# Shaping a minibinder against the RNA-binding domain of yeast Ribonuclease 3

The target is the double-stranded RNA-binding (DRBM) domain of Ribonuclease 3 from Saccharomyces cerevisiae. The site considered here spans a β-sheet edge, two helices and nearby loops, and it mixes hydrophobic side chains with lysines and arginines.

Target sequence: NAKRQLYSLIGYASLRLHYVTVKKPTAVDPNSIVECRVGDGTVLGTGVGRNIKIAGIRAAENALRDKKM

Starting minibinder, 81 residues: SNVKVKVERDGDDVTVTVTDENGNKIIIDLEKDEDGDVVVYGVFIEEGSDVSLAYQKRLILIAAASVDDPQIAAALRELAQ

Here is the predicted structure of the unmutated complex.
Amino acid sequence: NAKRQLYSLIGYASLRLHYVTVKKPTAVDPNSIVECRVGDGTVLGTGVGRNIKIAGIRAAENALRDKKM
Amino acid sequence: SNVKVKVERDGDDVTVTVTDENGNKIIIDLEKDEDGDVVVYGVFIEEGSDVSLAYQKRLILIAAASVDDPQIAAALRELAQ
């Protein structure tokens, strides 16, 4: 689970790593859009999915892909 | 009560949903293994919610007081510290 991997890399203190739903499904666009963010509001990744669970996993996957080694 | 707490389980994955009377919502993803160890791995907050960090912690503490599972309750209290 990419959420668990991202948590392991960033660590966690008091909601610093969190996910924000920025788009809910509508009749014309059934997708959810989720951002994973760190405490200052910085967006690490954005994901799209049929529900917030899938969108959140994809946001974490994209954050992991964008992270420079 | 004016705060609703819902707990959903799918195998080792547990989702705790906290909804206040105004519809503000926090969703907490955690894993509880068969030994009872609990790890929080995600917190969801809806965009546009008028929910400060302090208020989020208060909602999480209300959830901790409401859940029947003492190991989940302890993890929620740790999250809110």
């Amino acid at each position: 689970n990419a959420k668990r991997q991202l948590y392991s890399l960033i660590g966690y203190a008091s909601l610093r790593l969190h996910y924000v739903t920025v788009k809910k499904p509508t009749a014309v666009d059934p997708n959810s859009i989720v951002e994973c963010r760190v405490g200052d509001g910085t967006v690490l990744g954005t994901g799209v999915g049929r529900n917030i669970k899938i969108a959140g996993i994809r946001a974490a996957e994209n954050a992991l892909r964008d992270k420079k080694m | 009560s004016n705060v609703k707490v819902k707990v959903e389980r799918d195998g080792d994955d547990v989702t705790v949903t906290v909804t206040d009377e105004n519809g503000n919502k926090i969703i907490i993803d955690l894993e509880k293994d068969e030994d009872g160890d609990v790890v929080v791995y995600g917190v969801f907050i809806e965009e546009g919610s008028d929910v400060s960090l302090a208020y989020q912690k208060r909602l999480i503490l209300i959830a901790a007081a409401s859940v029947d599972d003492p190991q989940i309750a302890a993890a929620l209290r740790e999250l809110a510290q």

All structures and binding outcomes here are computed predictions, not laboratory measurements. Each candidate adds mutations to the template, meaning the best design so far, and is compared with it. Mutations are always in the binder, and target residues are marked as such.

## The fourth strand and its surroundings

The Y41I/E46N/L79Y variant shows reduced predicted binding. It removes an aromatic ring and a negative charge from the binder's fourth strand and adds a ring to its second helix. Neither it nor the starting design docks reliably, so contacts cannot explain the loss.

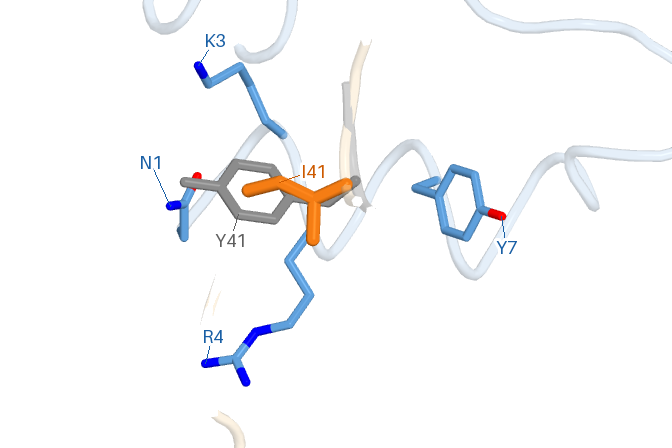
Y41I, with the old side chain in gray, the new one in orange, and target N1, K3, R4 and Y7 in blue. Here and below, any dashes link polar atoms that lie close in one sampled model; the text follows the consensus of the predictions, so the two can differ.

Predicted binding after D13A/I45G/L53V is worse than that of the template. Side chains shrink in the second strand, fourth strand and first helix. Glycine generally favors strands less than isoleucine does, but with the binder's placement uncertain, that is only a possible cause.

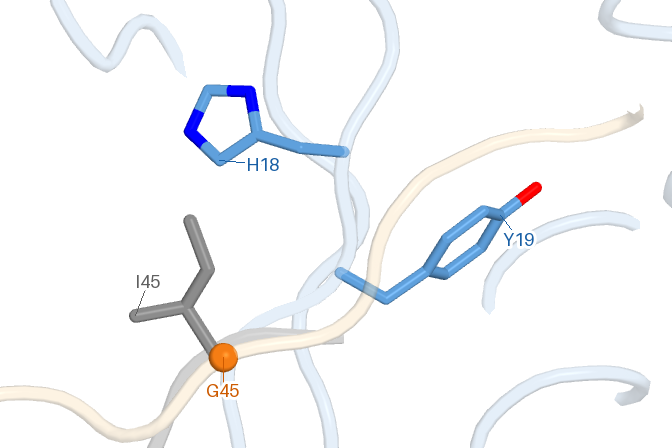
I45G beside target H18 and Y19.

Introduced into the template, E46F/E47D produces no net change in modelled binding. An acid on the fourth strand becomes aromatic, and the acid in the following loop shortens. No dependable binding mode emerges, and the starting design remains the template.

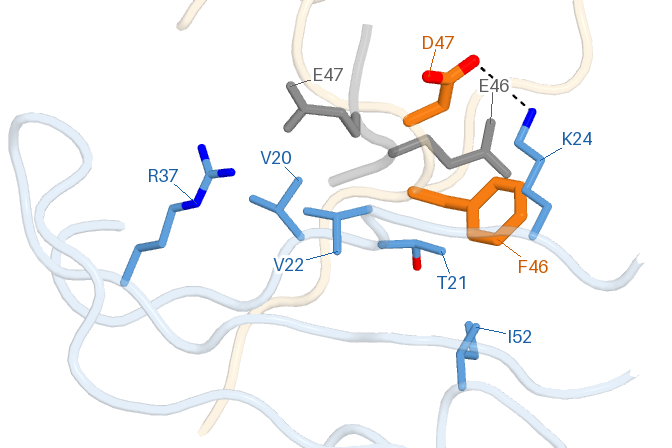
E46F and E47D with target V20, T21, V22, K24 and R37.

The model says Y41I/I45P weakens the interface. The docking is again unresolved, although proline lacks the backbone NH used in strand pairing and may be a poor fit at position 45.

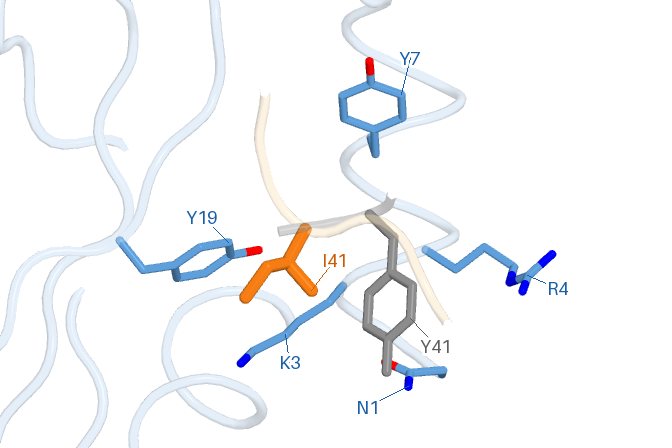
Y41I with target K3, R4, Y7 and Y19.

Once F44Y is made, the predicted interaction stays about as it is in the template. Adding a hydroxyl to this fourth-strand ring does not by itself settle the binder on the target, and the mutation is set aside.

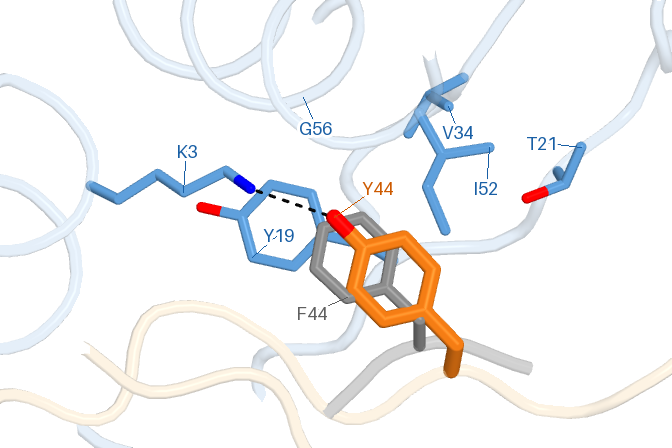
F44Y among target K3, Y19, V34 and I52.

The Y41V/F44Y variant shows improved predicted binding and becomes the template. The binder now has a well-defined position. V41 rests against target R4 and makes a backbone hydrogen bond to target Y12. Y44 lays its ring against target Y19, V34 and I52 and hydrogen-bonds to target K3.

Tyrosine suits such a hydrophobic patch with a polar rim. Since F44Y alone is neutral, Y41V appears to matter, either on its own or together with the new hydroxyl.

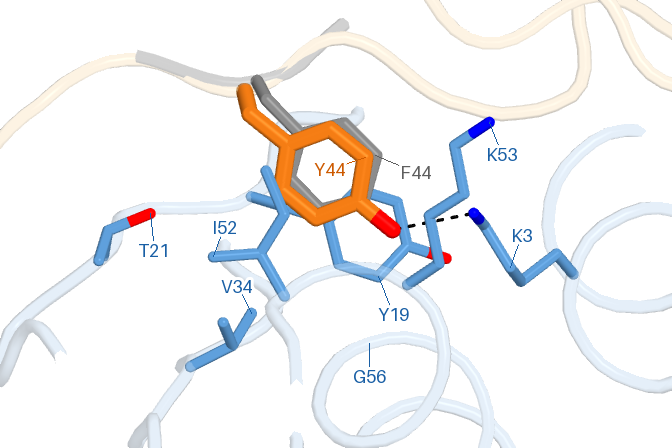
F44Y with target K3, Y19, V34, I52 and K53.

Computed binding after G42A/E46D is better than that of the template, and both mutations are kept. G42 offers only a backbone hydrogen bond to target Y12, whereas alanine packs against target K3 and Y19. The shorter D46 keeps the salt bridge to target K24 but loses its packing there. The added methyl plausibly fills space and steadies the strand, though neither mutation is tested alone.

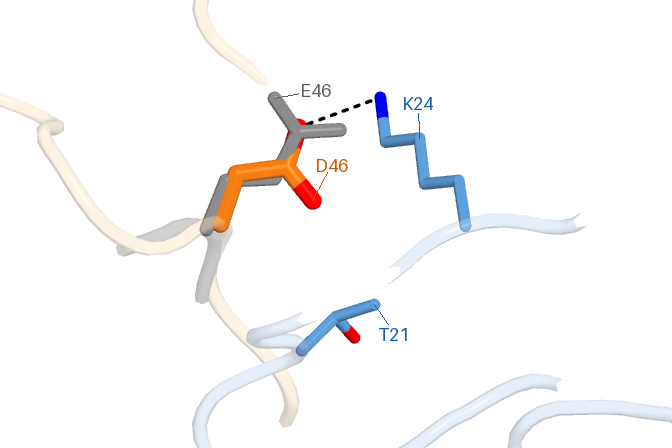
E46D beside target T21 and K24.

## Strand and helix contacts along the target's helices and loop

Introduced into the template, V40T/Q56L produces a loss in predicted binding. T40 only grazes target Y7, as valine does, and L56 meets target L15, as glutamine does. The differences lie elsewhere: binder T15 and D29 lose their hold on target K53, while D13 and D33 form salt bridges to target K53 and R4, respectively. This may be a poor exchange, and the candidate is dropped.

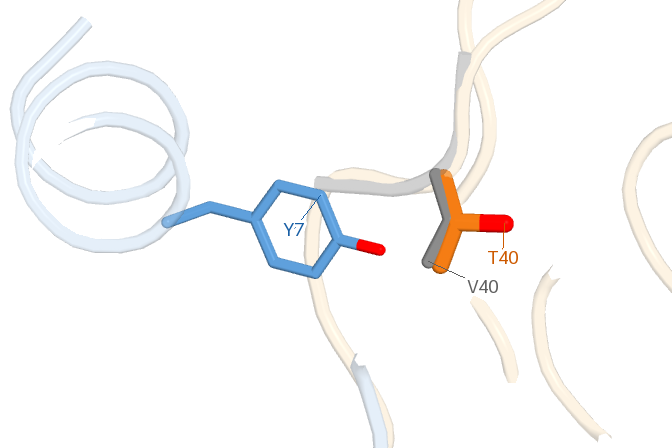
V40T next to target Y7.

The model says D29E/Q56M/L61K strengthens the interface, so this becomes the template. On the third strand, E29 keeps the salt bridge to target K3 and the packing against target K53, but gives up the salt bridge to the latter. On the first helix, M56 reaches target H18 as well as L15, which suits a flexible, nonpolar side chain. Position 61 makes no lasting target contact before or after. The gain belongs to the three mutations as a group.

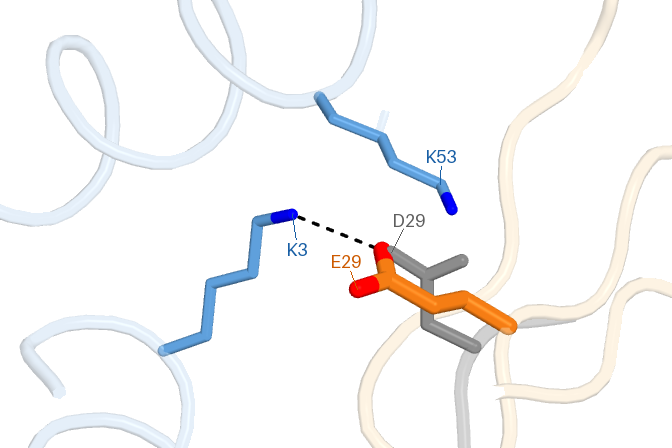
D29E with target K3 and K53.

Once V40P is made, the predicted interaction is slightly strengthened, and the proline is carried forward. Valine here only brushes target Y7, while proline sits against target Y12. Proline rings often pack well on aromatic ones, and the stiffer backbone may also help.

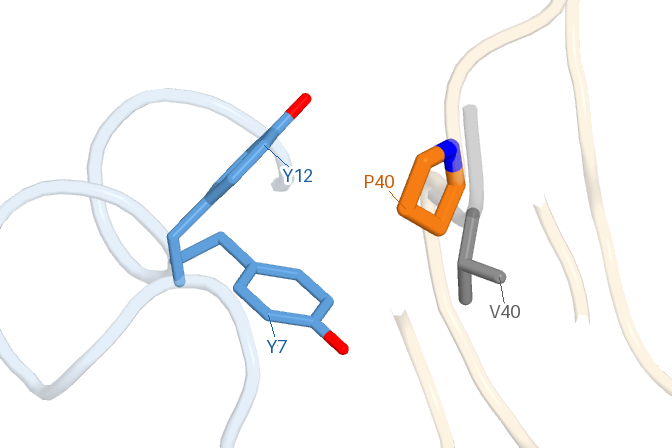
V40P with target Y7 and Y12.

## The paired strand edge

The A42L/D46Y variant shows greatly reduced predicted binding. L42 leaves alanine's contact with target Y19 for target Y12, L15 and H18. Y46 trades the salt bridge to target K24 for glancing contacts with target V20, T21 and K24.

The whole binder shifts, separating I27 from target I52 and breaking the salt bridge from E29 to target K3. Leucine may be too bulky for alanine's space, and the lost charge pair may add to the damage.

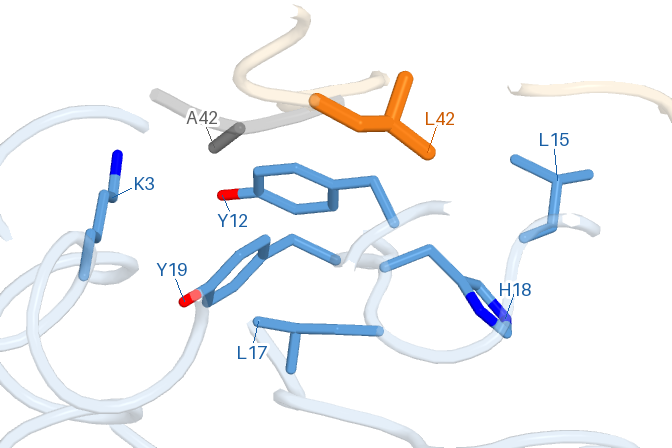
A42L among target K3, Y12, L15, H18 and Y19.

Modelled binding after I28V/I45V/D50G is better than that of the template, and all three mutations are kept. V45 preserves the backbone hydrogen bonds to target Y19 and T21 that join the two sheets, though it loses isoleucine's contact with target V20. Binder E47 now packs there instead of on target T21 and K24. Positions 28 and 50 have no stable contact with the target in either form, so the contacts do not readily explain this gain.

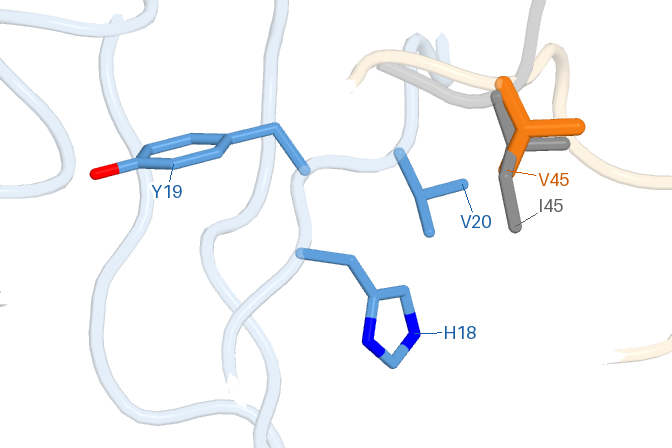
I45V alongside target H18, Y19 and V20.

## Side-chain packing on either side of the sheet

Introduced into the template, V39E/I60F produces a loss in computed binding. V39 lies against target R4, but E39 hardly reaches it despite the opposite charge, and the backbone hydrogen bond from P40 to that arginine disappears. F60 contacts target L15 just as isoleucine does. A looser fit around the arginine is a plausible cause, though the larger ring may contribute.

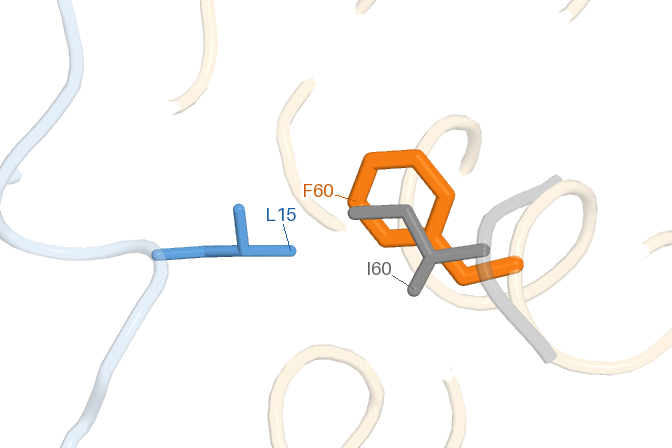
I60F beside target L15.

The model says I27V/V43L/Y44M weakens the interface severely. The shorter V27 no longer reaches target I52. M44 still touches target Y19 and V34, but it too loses target I52, along with the hydrogen bond to target K3. L43 keeps its backbone pairing with target Y19 and adds contacts with target L15 and H18. These apparently cannot make up for the lost packing and hydrogen bond.

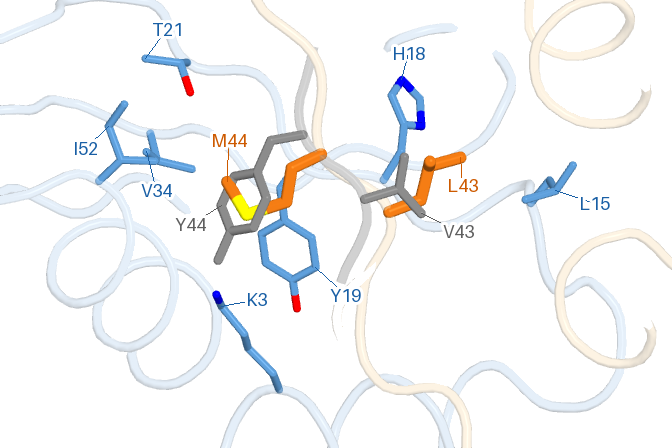
Y44M and V43L with target K3, L15, H18, Y19, V34 and I52.

Once V41D is made, the predicted interaction is undermined. Valine packs against target K3 and R4 and makes a backbone hydrogen bond to target Y12, whereas aspartate keeps only the lysine contact. This single mutation suggests that the position needs a nonpolar, strand-favoring residue against the carbon stems of the basic side chains more than it needs a complementary charge.

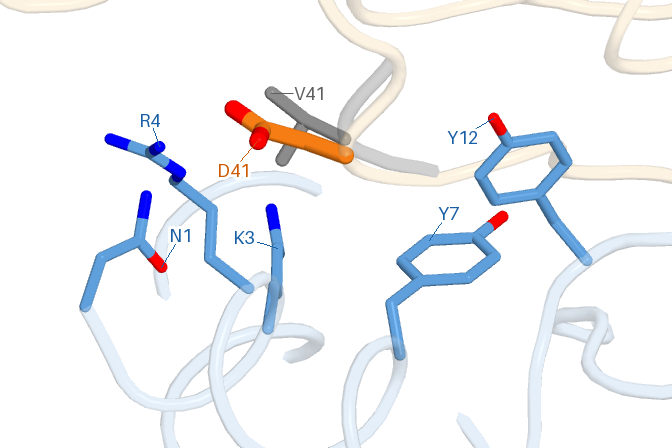
V41D with target K3, R4, Y7 and Y12.

The Y44E/V45K/I60Y variant shows sharply reduced predicted binding. E44 forms a salt bridge to target K3 but gives up the ring's packing on target Y19, V34 and I52. K45 retains the backbone pairing and adds contact with target V20, while Y60 exchanges packing on target L15 for a hydrogen bond to target Y12. Both candidates that remove the ring at 44 fare far worse, which points to its importance, although each carries other mutations.

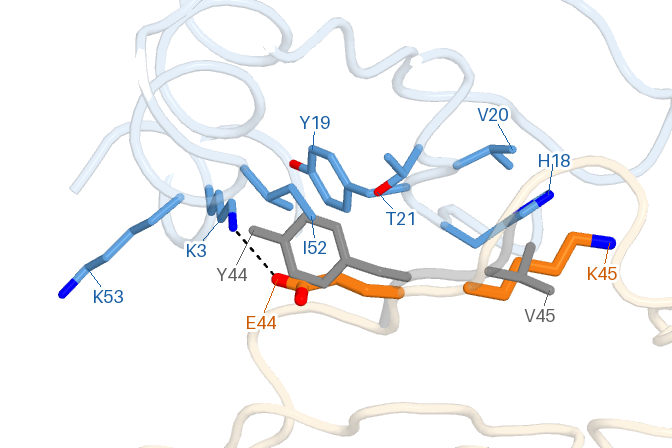
Y44E and V45K with target K3, Y19, V20, T21 and I52.

## The whole interface

The best design is the template formed by I28V/I45V/D50G. In all it carries I28V/D29E/V40P/Y41V/G42A/F44Y/I45V/E46D/D50G/Q56M/L61K. Its interface is modelled with confidence, and its predicted binding is far better than that of the start.

Final sequence: SNVKVKVERDGDDVTVTVTDENGNKIIVELEKDEDGDVVPVAVYVDEGSGVSLAYMKRLIKIAAASVDDPQIAAALRELAQ

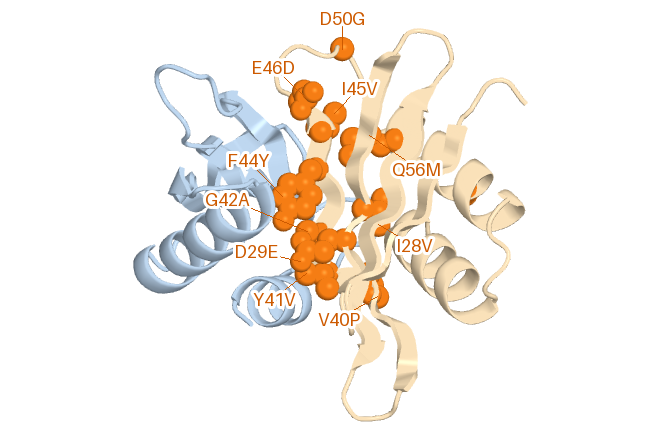
The final complex, with the target in pale blue, the binder in pale orange, and side chains that differ from the start as orange spheres.

The predictions favor a binder that extends the target's sheet, with the backbones of V43, V45 and E47 pairing along target Y19 and T21. On that strand they favor proline at 40 by a small margin, valine at 41 against target K3 and R4, and a small residue such as alanine at 42. Tyrosine at 44 covers target Y19, V34 and I52 while hydrogen-bonding to target K3.

Nonpolar side chains flank this core, with I27 on target I52 and with M56, I60 and L79 around target L15. Acids suit the edges, where E29, D46 and E47 pair with target K3, K24 and R37, respectively.

The clearest thing to avoid is aspartate at 41. Grouped mutations also argue, less directly, against an acid at 39, bulk at 42, loss of the ring at 44, glycine or proline at 45, and loss of the salt bridge at 46. Although this site is rich in positive charge, the predictions favor placing acids around the nonpolar contacts while leaving those contacts intact.